A binder for the YcgL domain-containing protein FOKN1_2218, from Pseudomonadota, has to satisfy two kinds of chemistry at once. The chosen site offers leucines, a phenylalanine and prolines that reward close, greasy packing. Lysine, arginine, aspartate and glutamate lie among them, and these punish a misplaced charge or a polar group left without a partner. The binder here is an antibody Fv, made of a VH and a VL domain. All of its structures and binding outcomes are computed estimates from predicted interfaces, and none has been measured.

Target sequence: MQCVIYKGDRKADTYLYVECEGDFSRVPDSLLQLLGNLEQVMTLELHPERTLARADPEQVREHLRRQGFYLQLPPETRDPVL

Starting VH and VL sequences: VH: QVQLKESGPGLVAPSQSLSITCTVSGFSLTSKTVHWVRQPPGKGLEWLGVISKEGNTKYNSALMSRLSINRDNSKSQVFLKLNSLQTDDTAIYYCARTMDEDVRVIDYWGQGTLVTVSA VL: DIQMTQSPASLSASVGETVTITCRASENVDLILAWYQHKQGKSPQLLVYNAYNLAEGVPSRFSGSGSGTQFSLKINSLQPEDFGSYYCQHYYSFPYTFGGGTKLEIK

Computed backbone of the complex, before any changes:
């Protein structure tokens, strides 16, 4: 599965993944408004073995299949809660 | 199949201590952060605290003087202890684990164990 | 502490209807909000996290929205298995807190 990653100009370090370039038909309007003007960052192939810096590729595939987008926020680190 | 199961005393007298064991299966506890949450009868959910995979803890400030959370990864267990029980500590107690991607997001809960504090 | 206020406290609806549950935070929690379903006698189940992302296994008739202090959970085409209690929770700062819950009853 391929995906296209966008970032908006209203939310720092926040990324929107969709399956098809320019296809936001399954993204809530309120989320598009929140993100502002979207800039394409990259296109990539989601393989089970692909390493993503901030996401599990299988989780991203499931989100794209079921709801048509995936919203990636700055991750809370894997370090201790404190 | 991911599972968490709480095991507690059922009935405890006031002023005594509560100990609950959360036993997990279907995943390795070593890499997981665990939260504790309770629900008093007829009321909403209350977050109690969290223990990270490294053993660092954070507690709800309303309870922190009485509460401790510990883990034993070799036994696949997490423990809750609540001292100086009062009747309003009666609740269903849940342990819960978090997502790998975000240690703040609970993705699986135990079935809960009812603890009744009564004289 | 950040207080979460849910409305309505209870709600009755028929199968096939669309319902919306709202959650208000006393302080800005950005997008750092989850929704849970809790059926009596069962474990709570994660529905939505980060305000918009559906959790694994959750049907697409559920959707979350909102940011800052105002959030909504929408259930389209309500099914018999959707009755139960719904809770929002922020995880923006400690302590994490839950809304008071919304009991959804099917007519």
């Amino acid at each position: 599965m391929q995906c296209v990653i966008y970032k908006g100009d209203r939310k720092a370090d926040t990324y929107l993944y969709v399956e098809c370039e320019g296809d936001f038909s399954r993204v809530p309007d309120s989320l598009l408004q929140l993100l502002g003007n979207l800039e394409q960052v990259m296109t990539l192939e989601l393989h089970p073995e692909r390493t993503l810096a901030r996401a599990d590729p299988e989780q991203v595939r499931e989100h794209l299949r079921r709801q048509g987008f995936y919203l990636q926020l700055p991750p809370e680190t894997r370090d201790p809660v404190l | 199949q991911v599972q968490l199961k709480e095991s507690g005393p059922g009935l405890v007298a006031p002023s005594q201590s509560l100990s609950i064991t959360c036993t997990v299966s279907g995943f390795s506890l070593t890499s997981k952060t665990v939260h504790w949450v309770r629900q008093p009868p007829g009321k909403g959910l209350e977050w109690l605290g969290v223990i990270s995979k490294e053993g660092n803890t954070k507690y709800n400030s309303a309870l922190m003087s009485r509460l401790s959370i510990n883990r034993d990864n070799s036994k696949s267990q997490v423990f809750l202890k609540l001292n100086s029980l009062q009747t309003d500590d009666t609740a269903i107690y849940y342990c819960a684990r978090t997502m790998d991607e975000d240690v703040r997001v609970i993705d699986y809960w135990g079935q809960g164990t009812l603890v009744t504090v009564s004289a | 502490d950040i207080q979460m206020t849910q409305s309505p406290a209870s709600l009755s609806a028929s199968v096939g209807e669309t319902v919306t549950i709202t959650c208000r935070a006393s302080e800005n929690v950005d997008l750092i909000l989850a929704w849970y379903q809790h059926k009596q006698g069962k474990s709570p189940q994660l529905l939505v996290y980060n305000a918009y992302n559906l959790a694994e296994g959750v049907p697409s008739r559920f959707s979350g929205s909102g940011s800052g202090t105002q959030f909504s959970l929408k259930i389209n085409s309500l099914q018999p298995e959707d009755f139960g209690s719904y809770y929002c929770q922020h995880y923006y700062s400690f302590p994490y807190t839950f809304g008071g819950g919304t009991k959804l009853e099917i007519k």

Residues are numbered sequentially along each chain. In the starting model, VL covers the target's helical leucines and the strand around Y70 and L71. VL Y52 packs on target P28, L31, F69 and L71, its side chain H-bonds to S30, and its backbone H-bonds to Q67. Beside it, VL N53 packs on H63, Y70 and L71 and H-bonds to the backbone of L71. VL D30 forms a salt bridge with K11, and VL F94 packs on V81. On the VH side, S52 packs on P80, N56 on L82 and R104 on E76, while two acids, E54 and E101, sit near target D79 and D56. Each mutant below is built from the best design so far, called the reference, and replaces it only if it is predicted to bind better.

The first mutant combines VH E54S, VH T57K and VL D30E. It is level with the reference in silico, so the reference stands. S54 removes a negative charge near target D79 and now only grazes that residue. K57 adds a light touch on V81. VL E30 keeps the acid of D30 but loses the firm salt bridge to K11. One plausible reading is that small gains and losses cancel.

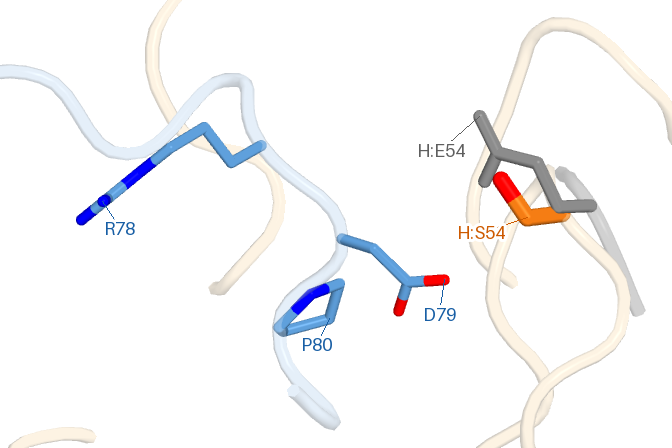
VH E54S near target R78, D79 and P80, with the old side chain gray, the new one orange and the target blue. Here and below, any dashes link polar atoms that lie close in one sampled model; the discussion ignores those that don't recur across predictions.

The next mutant carries VL D30G, Y52K and N53L. It is far less likely to bind, by the model, and is dropped. No trustworthy pose emerges, so its new contacts cannot be read. What is at stake is clear from the reference: the K11 salt bridge, the broad packing of Y52, and the H-bond from N53 to the backbone of L71. Lysine's charged, flexible chain is probably a poor substitute for an aromatic ring among leucines, but three changes share the blame.

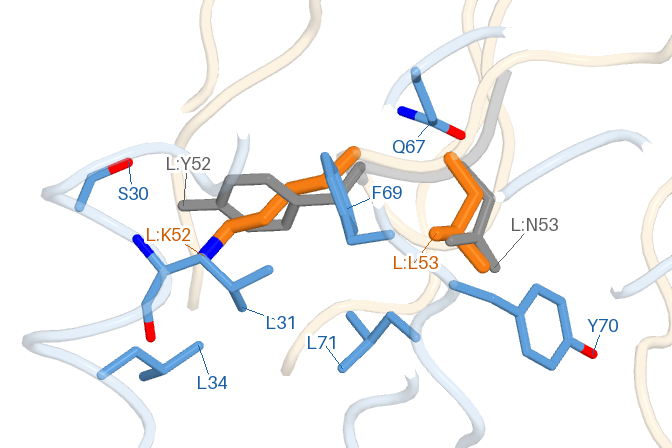
VL Y52K and N53L, laid onto the earlier design's pose, near target S30, L31, L34, Q67, F69, Y70 and L71.

VH T57S, VL Y52K and VL N53Q come together in another mutant, which underperforms the reference by a wide margin in silico. The reference is kept. T57 has no steady target contact to lose, so suspicion falls on the two VL positions. Glutamine retains the amide of N53 on a longer side chain, which may not fit the same space. Again the model settles on no dependable pose, and the two effects cannot be separated.

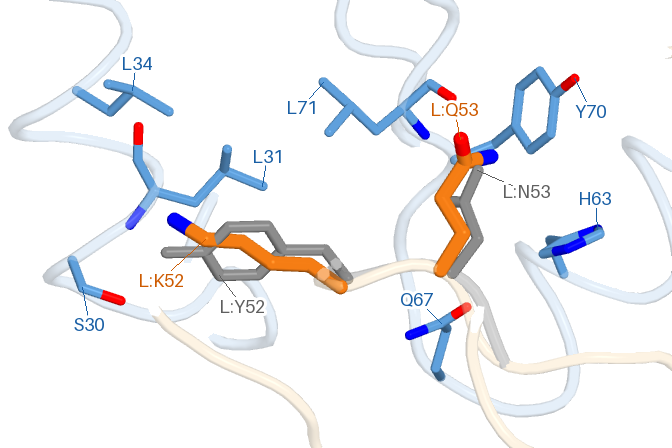
VL Y52K and N53Q, laid onto the earlier design's pose, near target S30, L31, L34, H63, Q67, Y70 and L71.

With VL D30E, Y52T and F94R, the mutant is less likely to bind than the reference, by the model, and is not carried forward. This time there is a pose to inspect, though it has shifted. E30 bridges both K11 and R78, and R94 forms a salt bridge with D79. T52, however, touches only F69, having lost P28, L31, L71 and both H-bonds. The likely lesson is that two sound charge pairings do not make up for the lost tyrosine surface.

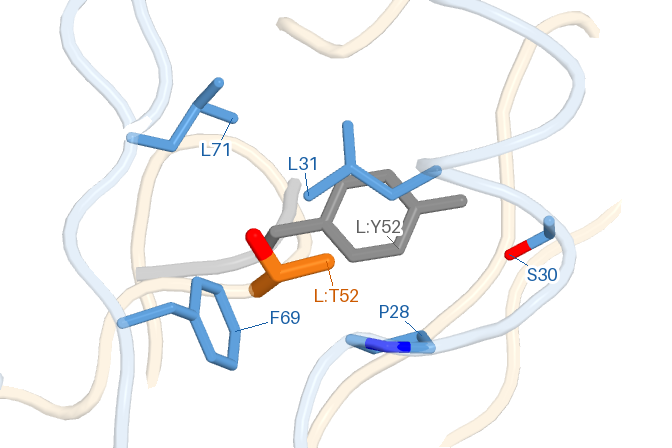
VL Y52T near target P28, S30, L31, F69 and L71.

VL D30N and Y52S form a smaller combination. It falls far below the reference in silico, and the reference remains. N30 has no charge to pair with K11, and S52 is too small to span the ground that Y52 covers. The loss of size at 52 probably matters, but the modelled pose is too uncertain to show how the two changes share the damage.

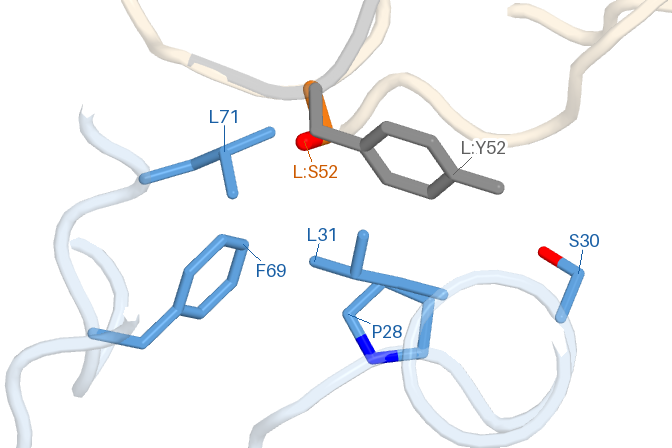
VL Y52S near target P28, S30, L31, F69 and L71.

The next mutant changes VH alone, with E54K and K58R. It outperforms the reference in silico and becomes the new reference. K54 makes no steady contact, but the acid near D79 is gone. R58 packs on V81, which K58 did not reach. Elsewhere, V50 and V103 now pack on L82, and E101 H-bonds to Y70 instead of sitting near D56. Less repulsion from D79 may help, although E54S removed the same charge without a net gain, so it cannot be the whole account.

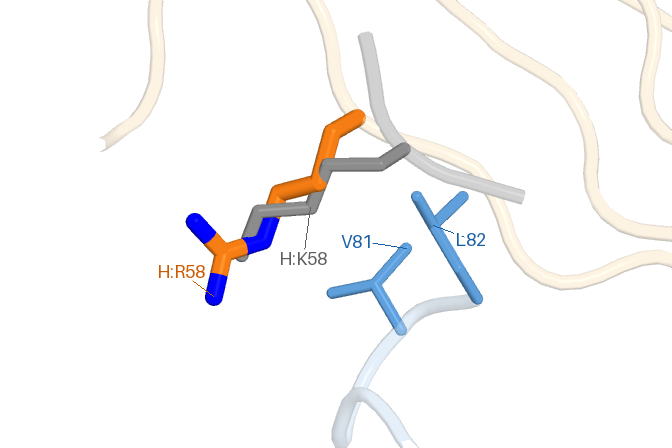
VH K58R near target V81 and L82.

VL L31F, N53Y and A55H are then placed on this new reference. The mutant is much less likely to bind, by the model, and is discarded. In the reference, VL L31 packs on target L34 and L73, N53 holds the backbone of L71, and the backbone of A55 H-bonds to R66. All three replacements are bulkier, and crowding at a close-packed surface is a reasonable suspicion. With no reliable pose, it stays a suspicion.

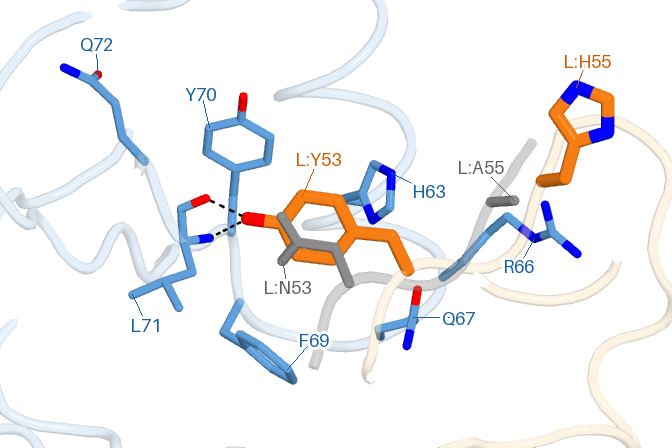
VL N53Y and A55H near target H63, R66, Q67, F69, Y70, L71 and Q72.

VH D102Y, VL Y52N and VL N53H make up another mutant. It trails the reference badly in silico, and nothing is carried forward. D102 only brushes E76 in the reference, so it has little to lose. N52 is polar but lacks the ring that covers L31, F69 and L71, which is a probable weakness. H53 alters a second contact-rich position at the same time, and the absence of a credible pose keeps the causes tangled.

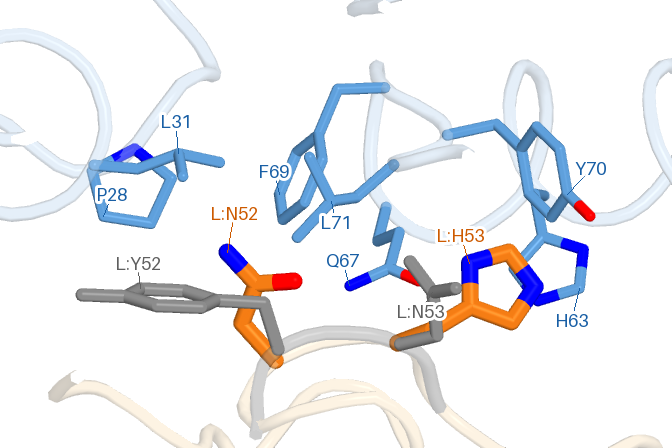
VL Y52N and N53H, laid onto the earlier design's pose, near target P28, L31, H63, Q67, F69, Y70 and L71.

VH K53T, VL A55G and VL F94L are tested together. The mutant is more likely to bind than the reference, by the model, and takes its place. T53, like K53, has no steady contact, and G55 keeps the backbone H-bond to R66. F94 packed on V81 and L82; L94 packs on D79 and L82 and adds a backbone H-bond to D79. In VH, D102 gains packing on P75 and a backbone-to-backbone H-bond with E76, while R104 H-bonds to the backbone of R78. Some contacts go, including E101 to Y70 and V103 to L82. The smaller leucine may let the chains settle differently, but no single mutation can claim the gain.

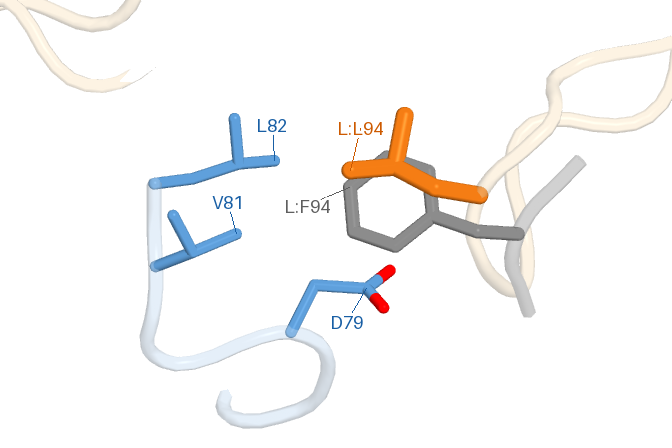
VL F94L near target D79, V81 and L82.

VH R104E, VL Y49F and VL E56Y follow. This mutant underperforms the reference in silico and is set aside. R104 packs on E76 and L82 and H-bonds to the backbone of R78; E104 keeps E76 but loses the other two. F49 still packs on H63, yet without a hydroxyl it loses the H-bonds to Q59 and H63. Position 56 skims R66 either way. A new salt bridge from VH R58 to D79 does not rescue the design. Setting an acid beside acidic E76 is probably unfavorable, though the lost tyrosine hydroxyl may contribute too.

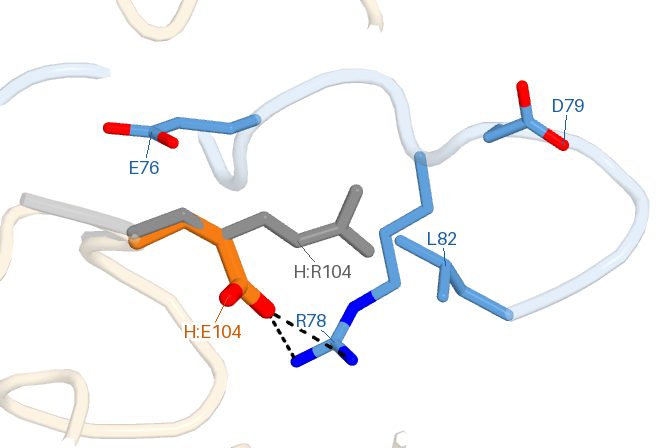
VH R104E near target E76, R78, D79 and L82.

VL L94F and Y96F come next, the first restoring an earlier side chain. The mutant is less likely to bind, by the model, so L94 and Y96 stay. F94 packs on L82 but gives up D79, both the packing and the backbone H-bond. F96 loses the light touches that Y96 made on D79 and L82. In VH, the D102 backbone bond to E76 and the R104 packing on L82 also vanish. Leucine seems to suit position 94 better, but the change at 96 clouds the comparison.

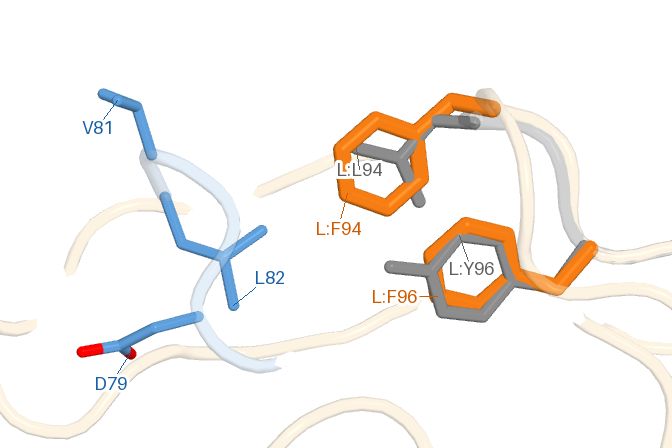
VL L94F and Y96F near target D79, V81 and L82.

In the mutant with VH S52Y and VL L54V, predicted binding is worse than the reference's, and the reference holds. Y52 in VH moves its packing from L82 to P80 and V81. VL V54 keeps its backbone H-bonds to H63 and Q67 but no longer packs on R66. V50 and R104 in VH lose L82, and VL L94 loses its bond to D79. The bulky tyrosine may be pushing its neighbors off L82.

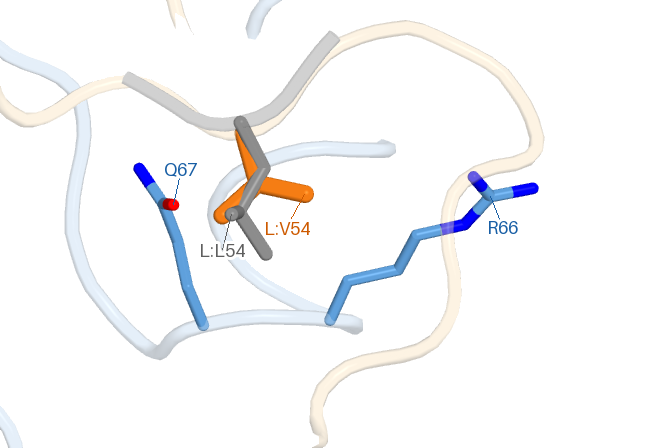
VL L54V near target R66 and Q67.

VL Y52R and L94E together give a mutant that is far less likely to bind than the reference, by the model. Neither is kept. R52 puts a positive charge where a ring packs among carbon-rich side chains, and E94 puts an acid where L94 lies against D79. Both look chemically unfavorable, but the model offers no firm pose that would weigh one against the other.

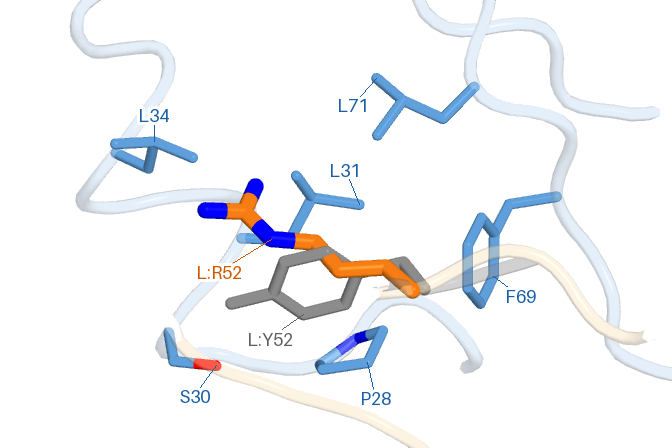
VL Y52R, laid onto the earlier design's pose, near target P28, S30, L31, L34, F69 and L71.

VH R58K, which restores the original lysine, is paired with VL L31V. The mutant matches the reference in silico, and the reference is unchanged. K58 loses the packing on V81. VL V31 still packs on L73 but drops K11 and L34, and the D102 backbone bond to E76 disappears as well. The contacts alone would suggest a loss, and they do not explain why none is predicted.

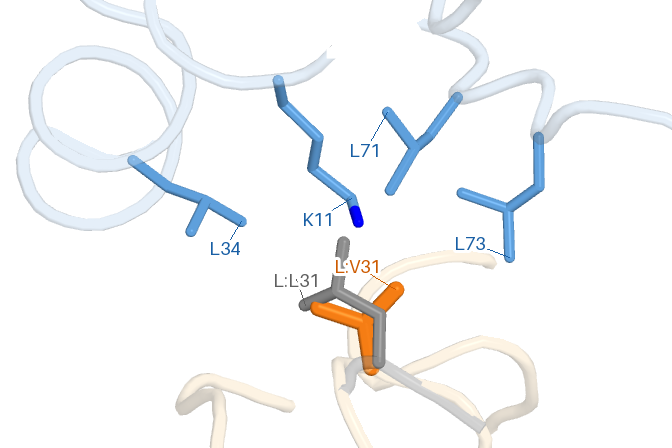
VL L31V near target K11, L34, L71 and L73.

The mutant with VH T33W, VL Y49I and VL Y52H does far worse than the reference in silico and is rejected. W33 gains packing on P80 and L82. I49, however, loses every steady contact that Y49 made with Q59 and H63. H52 still packs on L31, F69 and L71 and keeps its backbone bond to Q67, but P28 and the H-bond to S30 are gone. The pose shifts, and VH V50, N56 and R58 lose their contacts with L82 or V81. A smaller ring at 52 is probably not a full replacement for tyrosine, though Y49I may do as much harm.

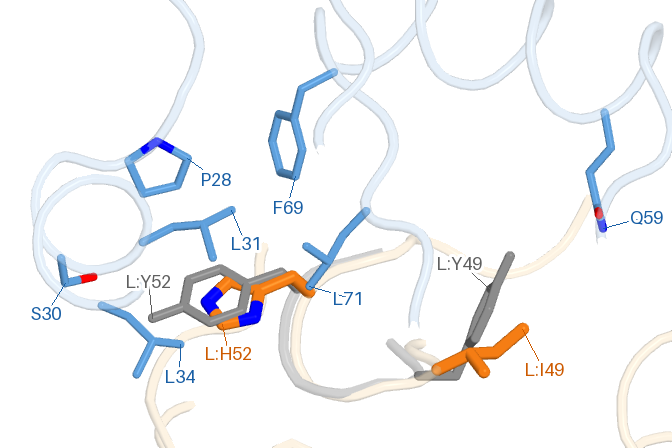
VL Y49I and Y52H near target P28, S30, L31, L34, Q59, F69 and L71.

The best design overall is therefore the reference that includes VH K53T, E54K and K58R with VL A55G and F94L. It is predicted to bind far better than the starting design, with a confident modelled interface.

Final VH and VL sequences: VH: QVQLKESGPGLVAPSQSLSITCTVSGFSLTSKTVHWVRQPPGKGLEWLGVISTKGNTRYNSALMSRLSINRDNSKSQVFLKLNSLQTDDTAIYYCARTMDEDVRVIDYWGQGTLVTVSA VL: DIQMTQSPASLSASVGETVTITCRASENVDLILAWYQHKQGKSPQLLVYNAYNLGEGVPSRFSGSGSGTQFSLKINSLQPEDFGSYYCQHYYSLPYTFGGGTKLEIK

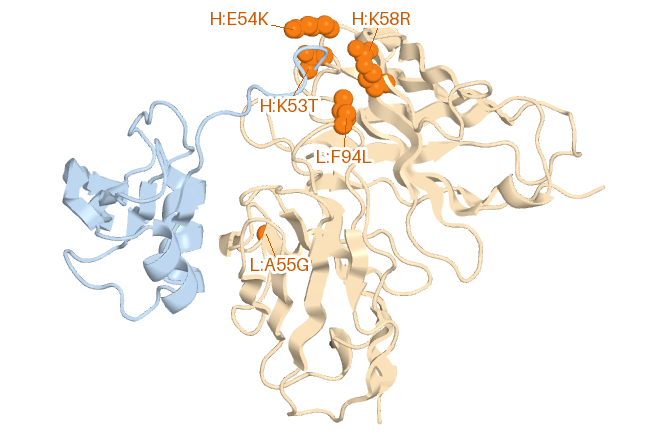
The whole final complex, with the target pale blue, the binder pale orange and the side chains that differ from the start shown as orange spheres.

What the predictions favor at this site is a VL anchor with VH support. VL 52 wants a tyrosine: lysine, threonine, serine, asparagine, arginine and histidine all appear in weaker mutants, although always beside other changes. VL N53 is best left alone, since every mutant that alters it falls far behind, again never in isolation. VL Y49 appears to need both its ring and its hydroxyl, to serve H63 and Q59. VL 31 wants a greasy side chain of modest size; valine is tolerated, while phenylalanine appears only in a failed combination.

At VL 94, leucine beside D79 and L82 looks preferable to phenylalanine, and glutamate there is a poor bet. An acid at VL 30 suits K11, with aspartate and glutamate both plausible. In VH, the predictions favor keeping R104 near E76 and the backbone of R78, and keeping 52 small. They also favor lysine over glutamate at 54, near D79, as part of a pair with R58, whose own value is unsettled because lysine returns there at no predicted cost. Above all, avoid trading the tyrosine surface at VL 52 for charge or small polar groups, and avoid adding acids beside E76 or D79.